Substitutions in a nanobody designed against ribosomal protein bL21

Target, large ribosomal subunit protein bL21 from Saprospira (possibly a single domain): MYAIVEIKGQQFKVSEGQEIFVHRLDAKEGDQVTFDKVLLLAKDDTYQVGQPTVEAKVNTTVLEHLKGDKVIVFKKKRRKGYRKKNGHRQSFTKIKIDSIA

Starting nanobody binder, numbered sequentially along the chain: QVQLQESGGGLVQAGGSLRLSCAASGRIDSNNAIGWFRQAPGKEREFVATIRWSNSVPYYTDSVKGRFTISRDNAKNTVYLQMNSLKPDDTAVYYCAAENEEGILYTRPEVFDYWGQGTQVTVSS

All structures and outcomes here are computed predictions, and none has been measured in the laboratory.

1. Q: What does N32Y/E101R/T107D do to the starting binder? A: It is predicted to be deleterious. In CDR3, E101 forms a salt bridge with target K8 and T107 hydrogen-bonds to the target Q32 backbone, while N32 in CDR1 has no steady contact. The variant has no reliable placement. Arginine may repel K8, but no substitution is isolated.

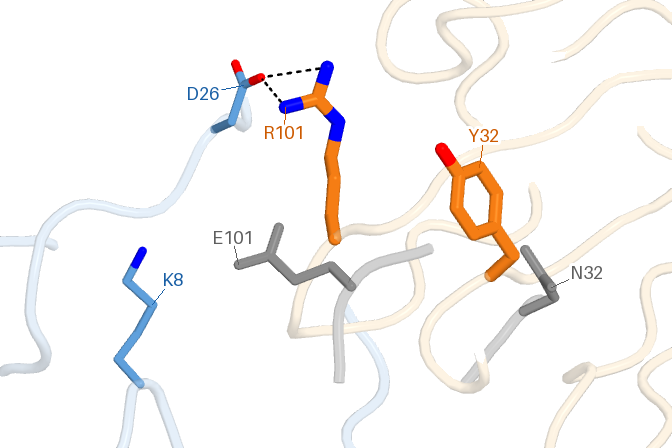
E101R and N32Y are shown with target K8 and D26, with old side chains gray, new ones orange and target residues blue. Only one of the repeated predictions is pictured each time, with dashes for its possible hydrogen bonds; a bond that most other predictions lack is treated as absent in the text.

2. Q: How does Y106D in CDR3 fare? A: The modelled interface deteriorates sharply. The tyrosine rests against target D26, and with aspartate no dependable binding mode emerges. Losing the ring is a likely cause, perhaps compounded by bringing two acids together.

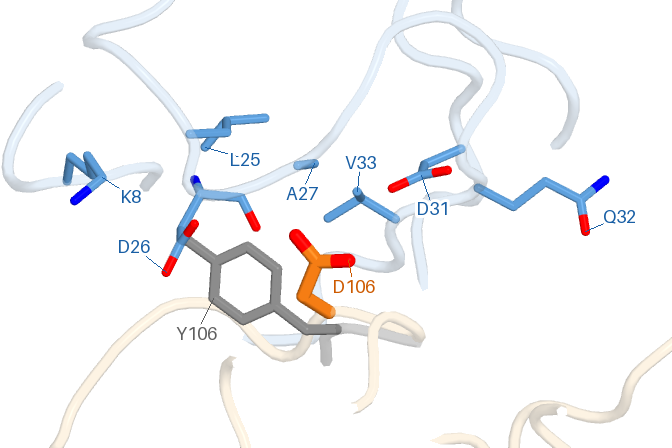
Y106D is overlaid on the earlier pose, near target L25, D26 and V33.

3. Q: And Y106L? A: This is predicted to be strongly deleterious. Leucine adds no charge beside target D26, yet the complex becomes uncertain here too. The site seems to need tyrosine's flat ring or its hydroxyl, beyond simple hydrophobicity.

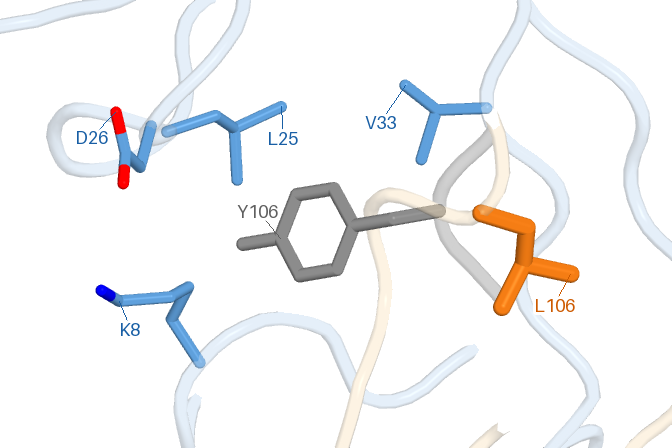
Y106L is shown with target K8, L25, D26 and V33.

4. Q: What follows from R108I in CDR3? A: The modelled interface deteriorates greatly. R108 lies along target D26, A27, K28 and D31, with a salt bridge and a hydrogen bond to D26, though its charge sits near that of K28. The isoleucine variant cannot be placed reliably, suggesting that this charged loop needs a polar partner.

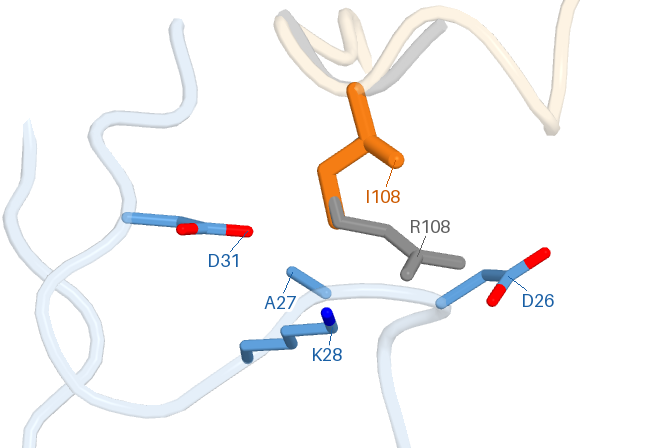
R108I is overlaid on the earlier pose, beside target D26, A27, K28 and D31.

5. Q: What is the effect of R52K/G103K/I104T? A: The set is predicted to be highly deleterious. R52 in CDR2 pairs with target D36; in CDR3, G103 makes a backbone hydrogen bond with D36, and I104 nestles against target K8 and F35. The variant's position is unresolved, and any of these changes could be responsible.

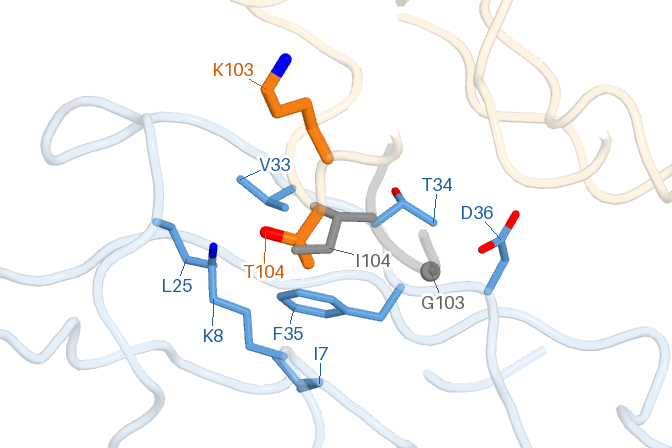
I104T and G103K are overlaid on the earlier pose, near target K8, F35 and D36.

6. Q: How does S56R/G103R/R108Y compare with the incumbent, the best design so far? A: The modelled interface deteriorates severely. The substitutions replace S56 in CDR2, which hydrogen-bonds to target E55, the glycine beside target D36, and the arginine gripping target D26. No convincing complex results, and the effects cannot be separated.

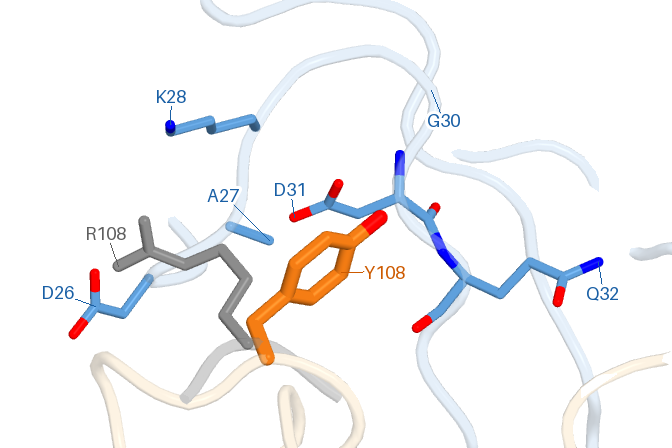
R108Y is overlaid on the earlier pose, near target D26, K28 and D31.

7. Q: What does E99N in CDR3 do? A: It is predicted to be beneficial, and the variant becomes the incumbent. Neither side chain touches the target steadily. Elsewhere, binder Y106 gains contact with target V33, while binder Y59 stops leaning on target Q32. Removing the charge may help the loop settle, but the contacts give no direct explanation.

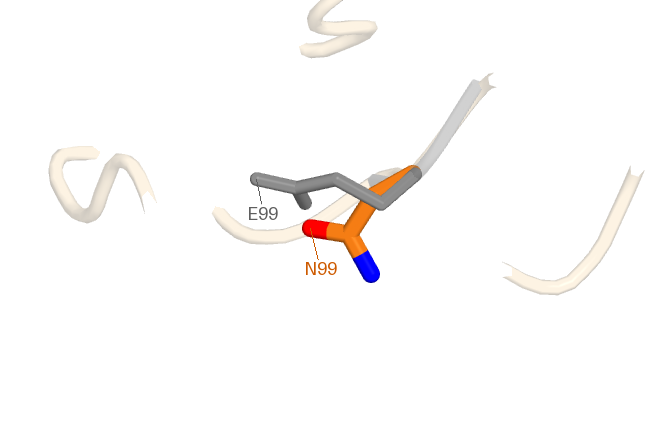
E99N is shown, with no target residue close enough to draw.

8. Q: What happens with R52Q? A: The modelled interface deteriorates sharply. Arginine lies against target D36 and forms a salt bridge with it; the glutamine variant finds no dependable fit. Glutamine is shorter and neutral, so arginine's reach and charge probably both matter.

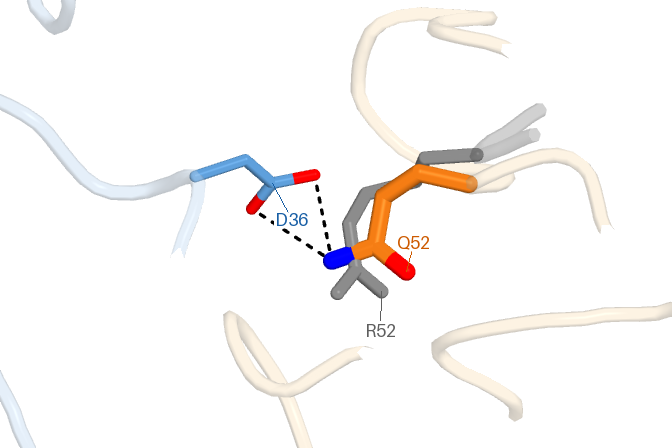
R52Q is shown with target D36.

9. Q: How does V57W/E102H/G103K fare? A: It is predicted to be strongly deleterious. V57 in CDR2 fits against target E55 and K57, E102 in CDR3 pairs with target K37, and G103 bonds to the target D36 backbone. The variant has no trustworthy placement. Added bulk or lost acidity could each contribute.

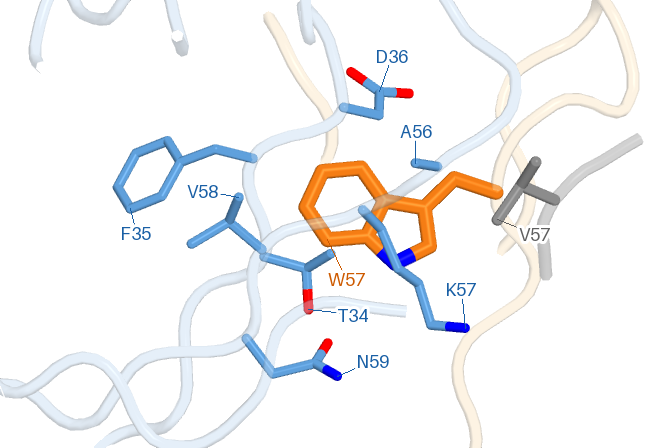
V57W is overlaid on the earlier pose, near target D36, A56 and K57.

10. Q: What about E102Y alone? A: The modelled interface deteriorates. Tyrosine still lies against target K37 but cannot form glutamate's salt bridge, and binder Y106 loses touch with target V33. Charge pairing appears to be worth more here than an aromatic surface.

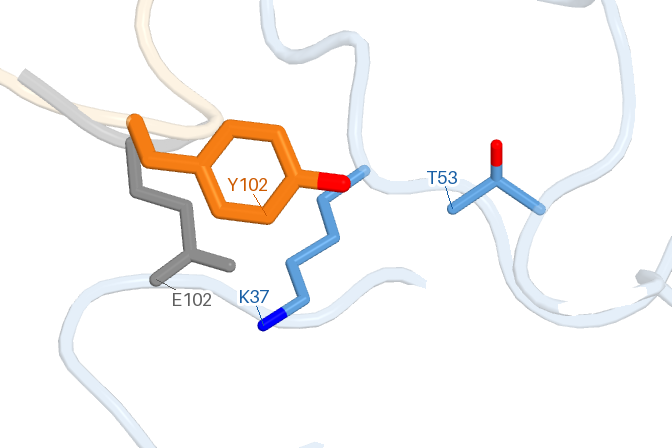
E102Y is shown with target K37 and T53.

11. Q: What does L105D in CDR3 change? A: A large deleterious effect is predicted. Leucine covers target T34 and D36 while its backbone hydrogen-bonds to that of T34. With aspartate the binding mode is uncertain, plausibly because a nonpolar cover gives way to a negative charge beside D36.

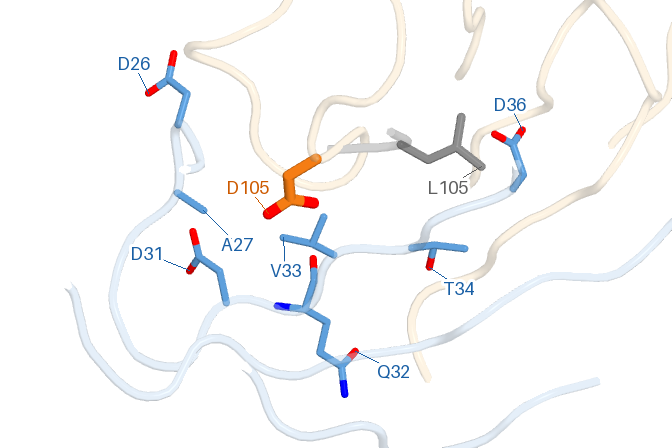
L105D is overlaid on the earlier pose, near target T34 and D36.

12. Q: What is the result of V57I/P58D/L105M? A: The modelled interface improves greatly, and all of these join E99N in the incumbent. I57 keeps valine's contacts with target E55 and K57 and also reaches D36. Where P58 only grazes target K57, D58 makes a salt bridge and a backbone hydrogen bond. M105 repeats leucine's contacts. The new CDR2 interactions are the likely explanation, although this variant isolates none of them.

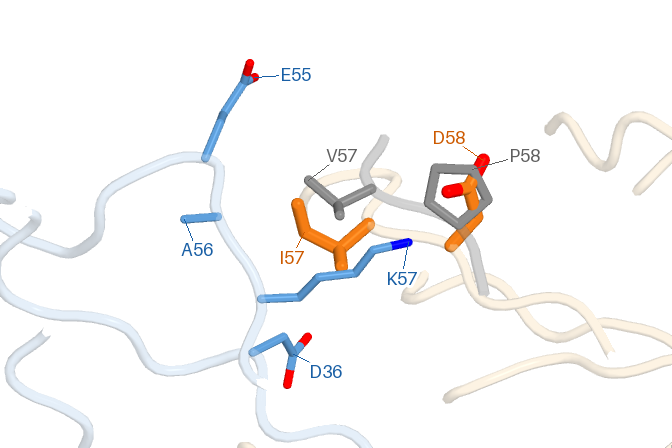
V57I and P58D are shown with target D36, E55, A56 and K57.

13. Q: How does N55T/S56G/R108N compare? A: It is predicted to be beneficial and becomes the incumbent. In CDR2, T55 merely brushes target D36 and E55, as N55 does, and neither S56 nor G56 has a steady contact at this stage. N108 gives up arginine's salt bridges with target D26 and D31 and its contact with K28, and hydrogen-bonds to the D26 backbone. Binder E110 gains a salt bridge with target K28, while binder Y59 loses contact with target T34. Removing a positive charge may free K28 for E110, but credit belongs to the whole set.

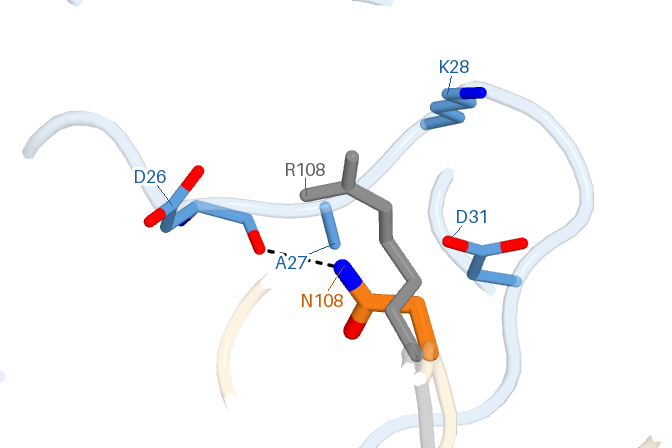
R108N is shown with target D26, A27, K28 and D31.

14. Q: What does I57L do? A: The modelled interface deteriorates. Isoleucine touches target D36, E55 and K57, whereas leucine keeps only E55. The two are isomers, so shape probably decides: branching near the backbone, as in isoleucine and valine, seems to suit this spot.

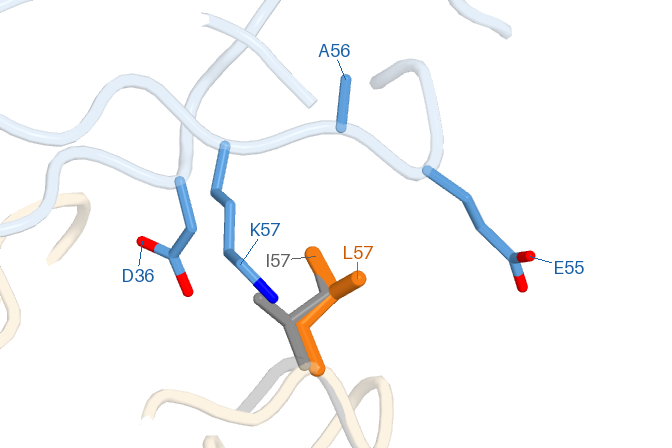
I57L is shown with target D36, E55, A56 and K57.

15. Q: And I104S? A: It is predicted to be highly deleterious. Serine retains contact with target F35 but no longer reaches K8. Binder Y59 also loses its packing against target Q32, and binder Y106 its hydrogen bond to the target D26 backbone. A larger nonpolar side chain probably fills this space and steadies the loop.

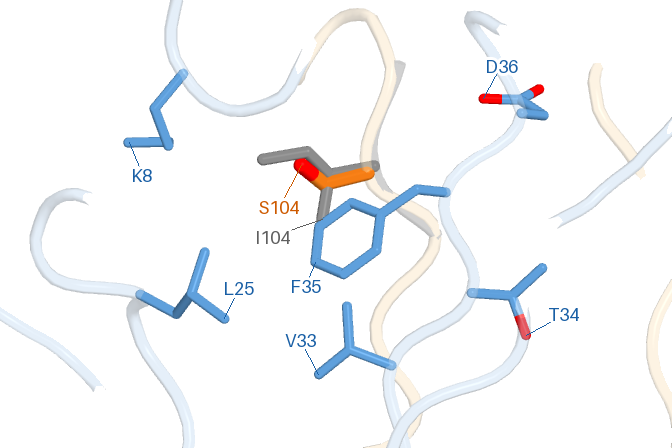
I104S is shown with target K8, L25, F35 and D36.

16. Q: What comes of T55E/Y106W/V111R? A: The modelled interface deteriorates severely. In the incumbent, Y106 hydrogen-bonds to the target D26 backbone and lies against D26, A27 and V33; V111 in CDR3 also touches D26, and T55 skims target D36 and E55. The variant cannot be positioned reliably. An acid near acids, a larger ring or a long charged side chain could each be responsible.

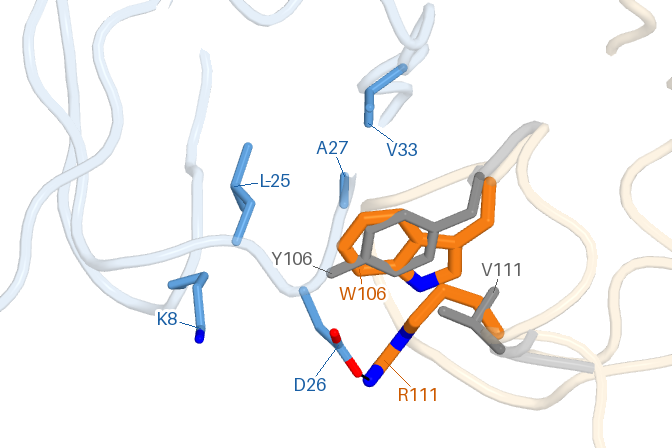
Y106W and V111R are shown with target K8, L25, D26, A27 and V33.

17. Q: How does M105D fare? A: It is predicted to be strongly deleterious. Methionine covers target T34 and D36 and keeps the backbone bond to T34, while aspartate leaves the complex unresolved. As with L105D, a short acid seems ill suited to lie beside D36.

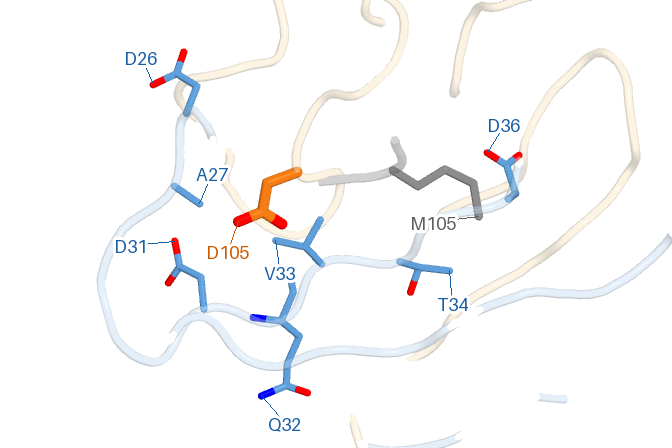
M105D is overlaid on the earlier pose, near target T34 and D36.

18. Q: What is the effect of G103A/Y106I/V111F? A: The modelled interface deteriorates greatly. The glycine bonded to the target D36 backbone gains a methyl group, and both Y106 and V111 change shape against target D26. No dependable binding mode remains. This fits the other Y106 replacements, though the individual effects are unknown.

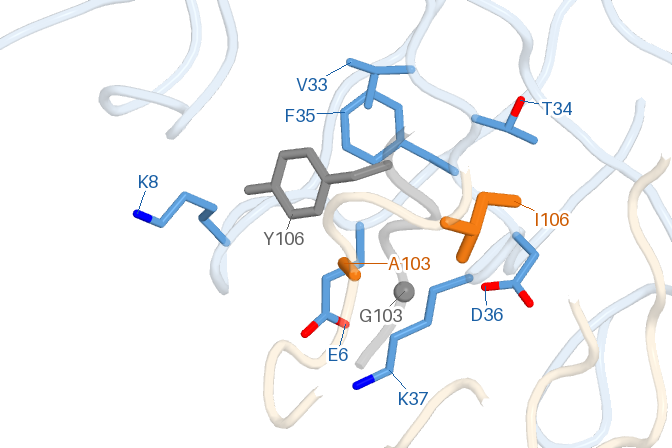
Y106I and G103A are shown with target K8, V33, F35 and D36.

19. Q: What does M105L do? A: It is predicted to be neutral, and the incumbent keeps methionine. Leucine makes the same backbone bond to target T34 and the same contacts with T34 and D36, and binder Y59 regains contact with T34. Either nonpolar residue serves, suggesting that the gain from V57I/P58D/L105M comes mainly from CDR2.

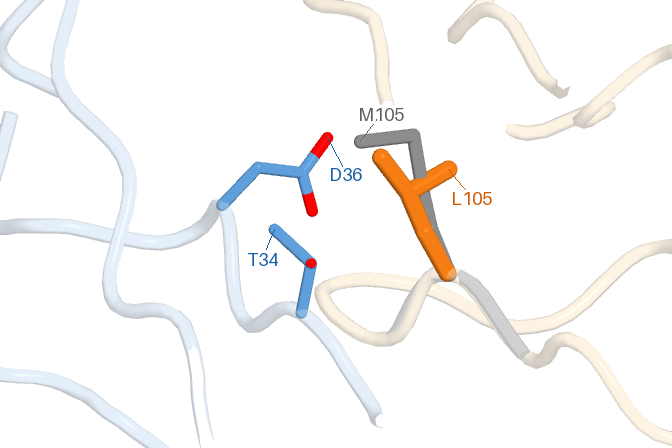
M105L is shown with target T34 and D36.

The best design overall is variant 13, which carries N55T/S56G/V57I/P58D/E99N/L105M/R108N. Its interface is modelled with confidence and is predicted to be far better than that of the starting binder.

Final sequence: QVQLQESGGGLVQAGGSLRLSCAASGRIDSNNAIGWFRQAPGKEREFVATIRWSTGIDYYTDSVKGRFTISRDNAKNTVYLQMNSLKPDDTAVYYCAANNEEGIMYTNPEVFDYWGQGTQVTVSS

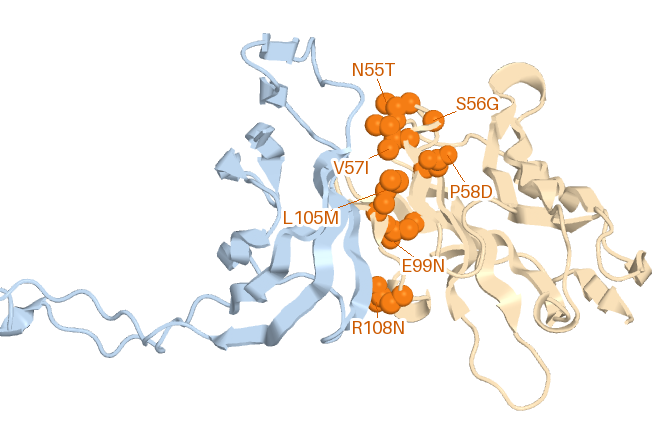
The whole final complex is shown with the target pale blue, the binder pale orange and the side chains that differ from the start as orange spheres.

What does this target want from a binder? The predictions favor a CDR3 that hydrogen-bonds to the target backbone at Q32, T34 and D36, through binder T107, M105 and G103. They favor isoleucine at binder position 104 against target K8 and F35, methionine or leucine at 105 over target T34 and D36, and tyrosine at 106 against target D26, A27 and V33. Glycine is the cautious choice at 103, although it is only ever replaced alongside other residues.

Around this core, the predictions favor complementary charges: binder R52 with target D36, and binder D58, E101, E102 and E110 with target K57, K8, K37 and K28, respectively. Of these, only R52 and E102 are tested singly. Isoleucine suits binder position 57, and a polar residue able to hydrogen-bond to the target D26 backbone suits 108. Neutral asparagine is preferred to glutamate at 99, without a direct contact.

The predictions argue against replacing binder Y106, neutralizing R52 or E102, shrinking I104 to serine, and placing an acid at 105, isoleucine at 108 or leucine at 57.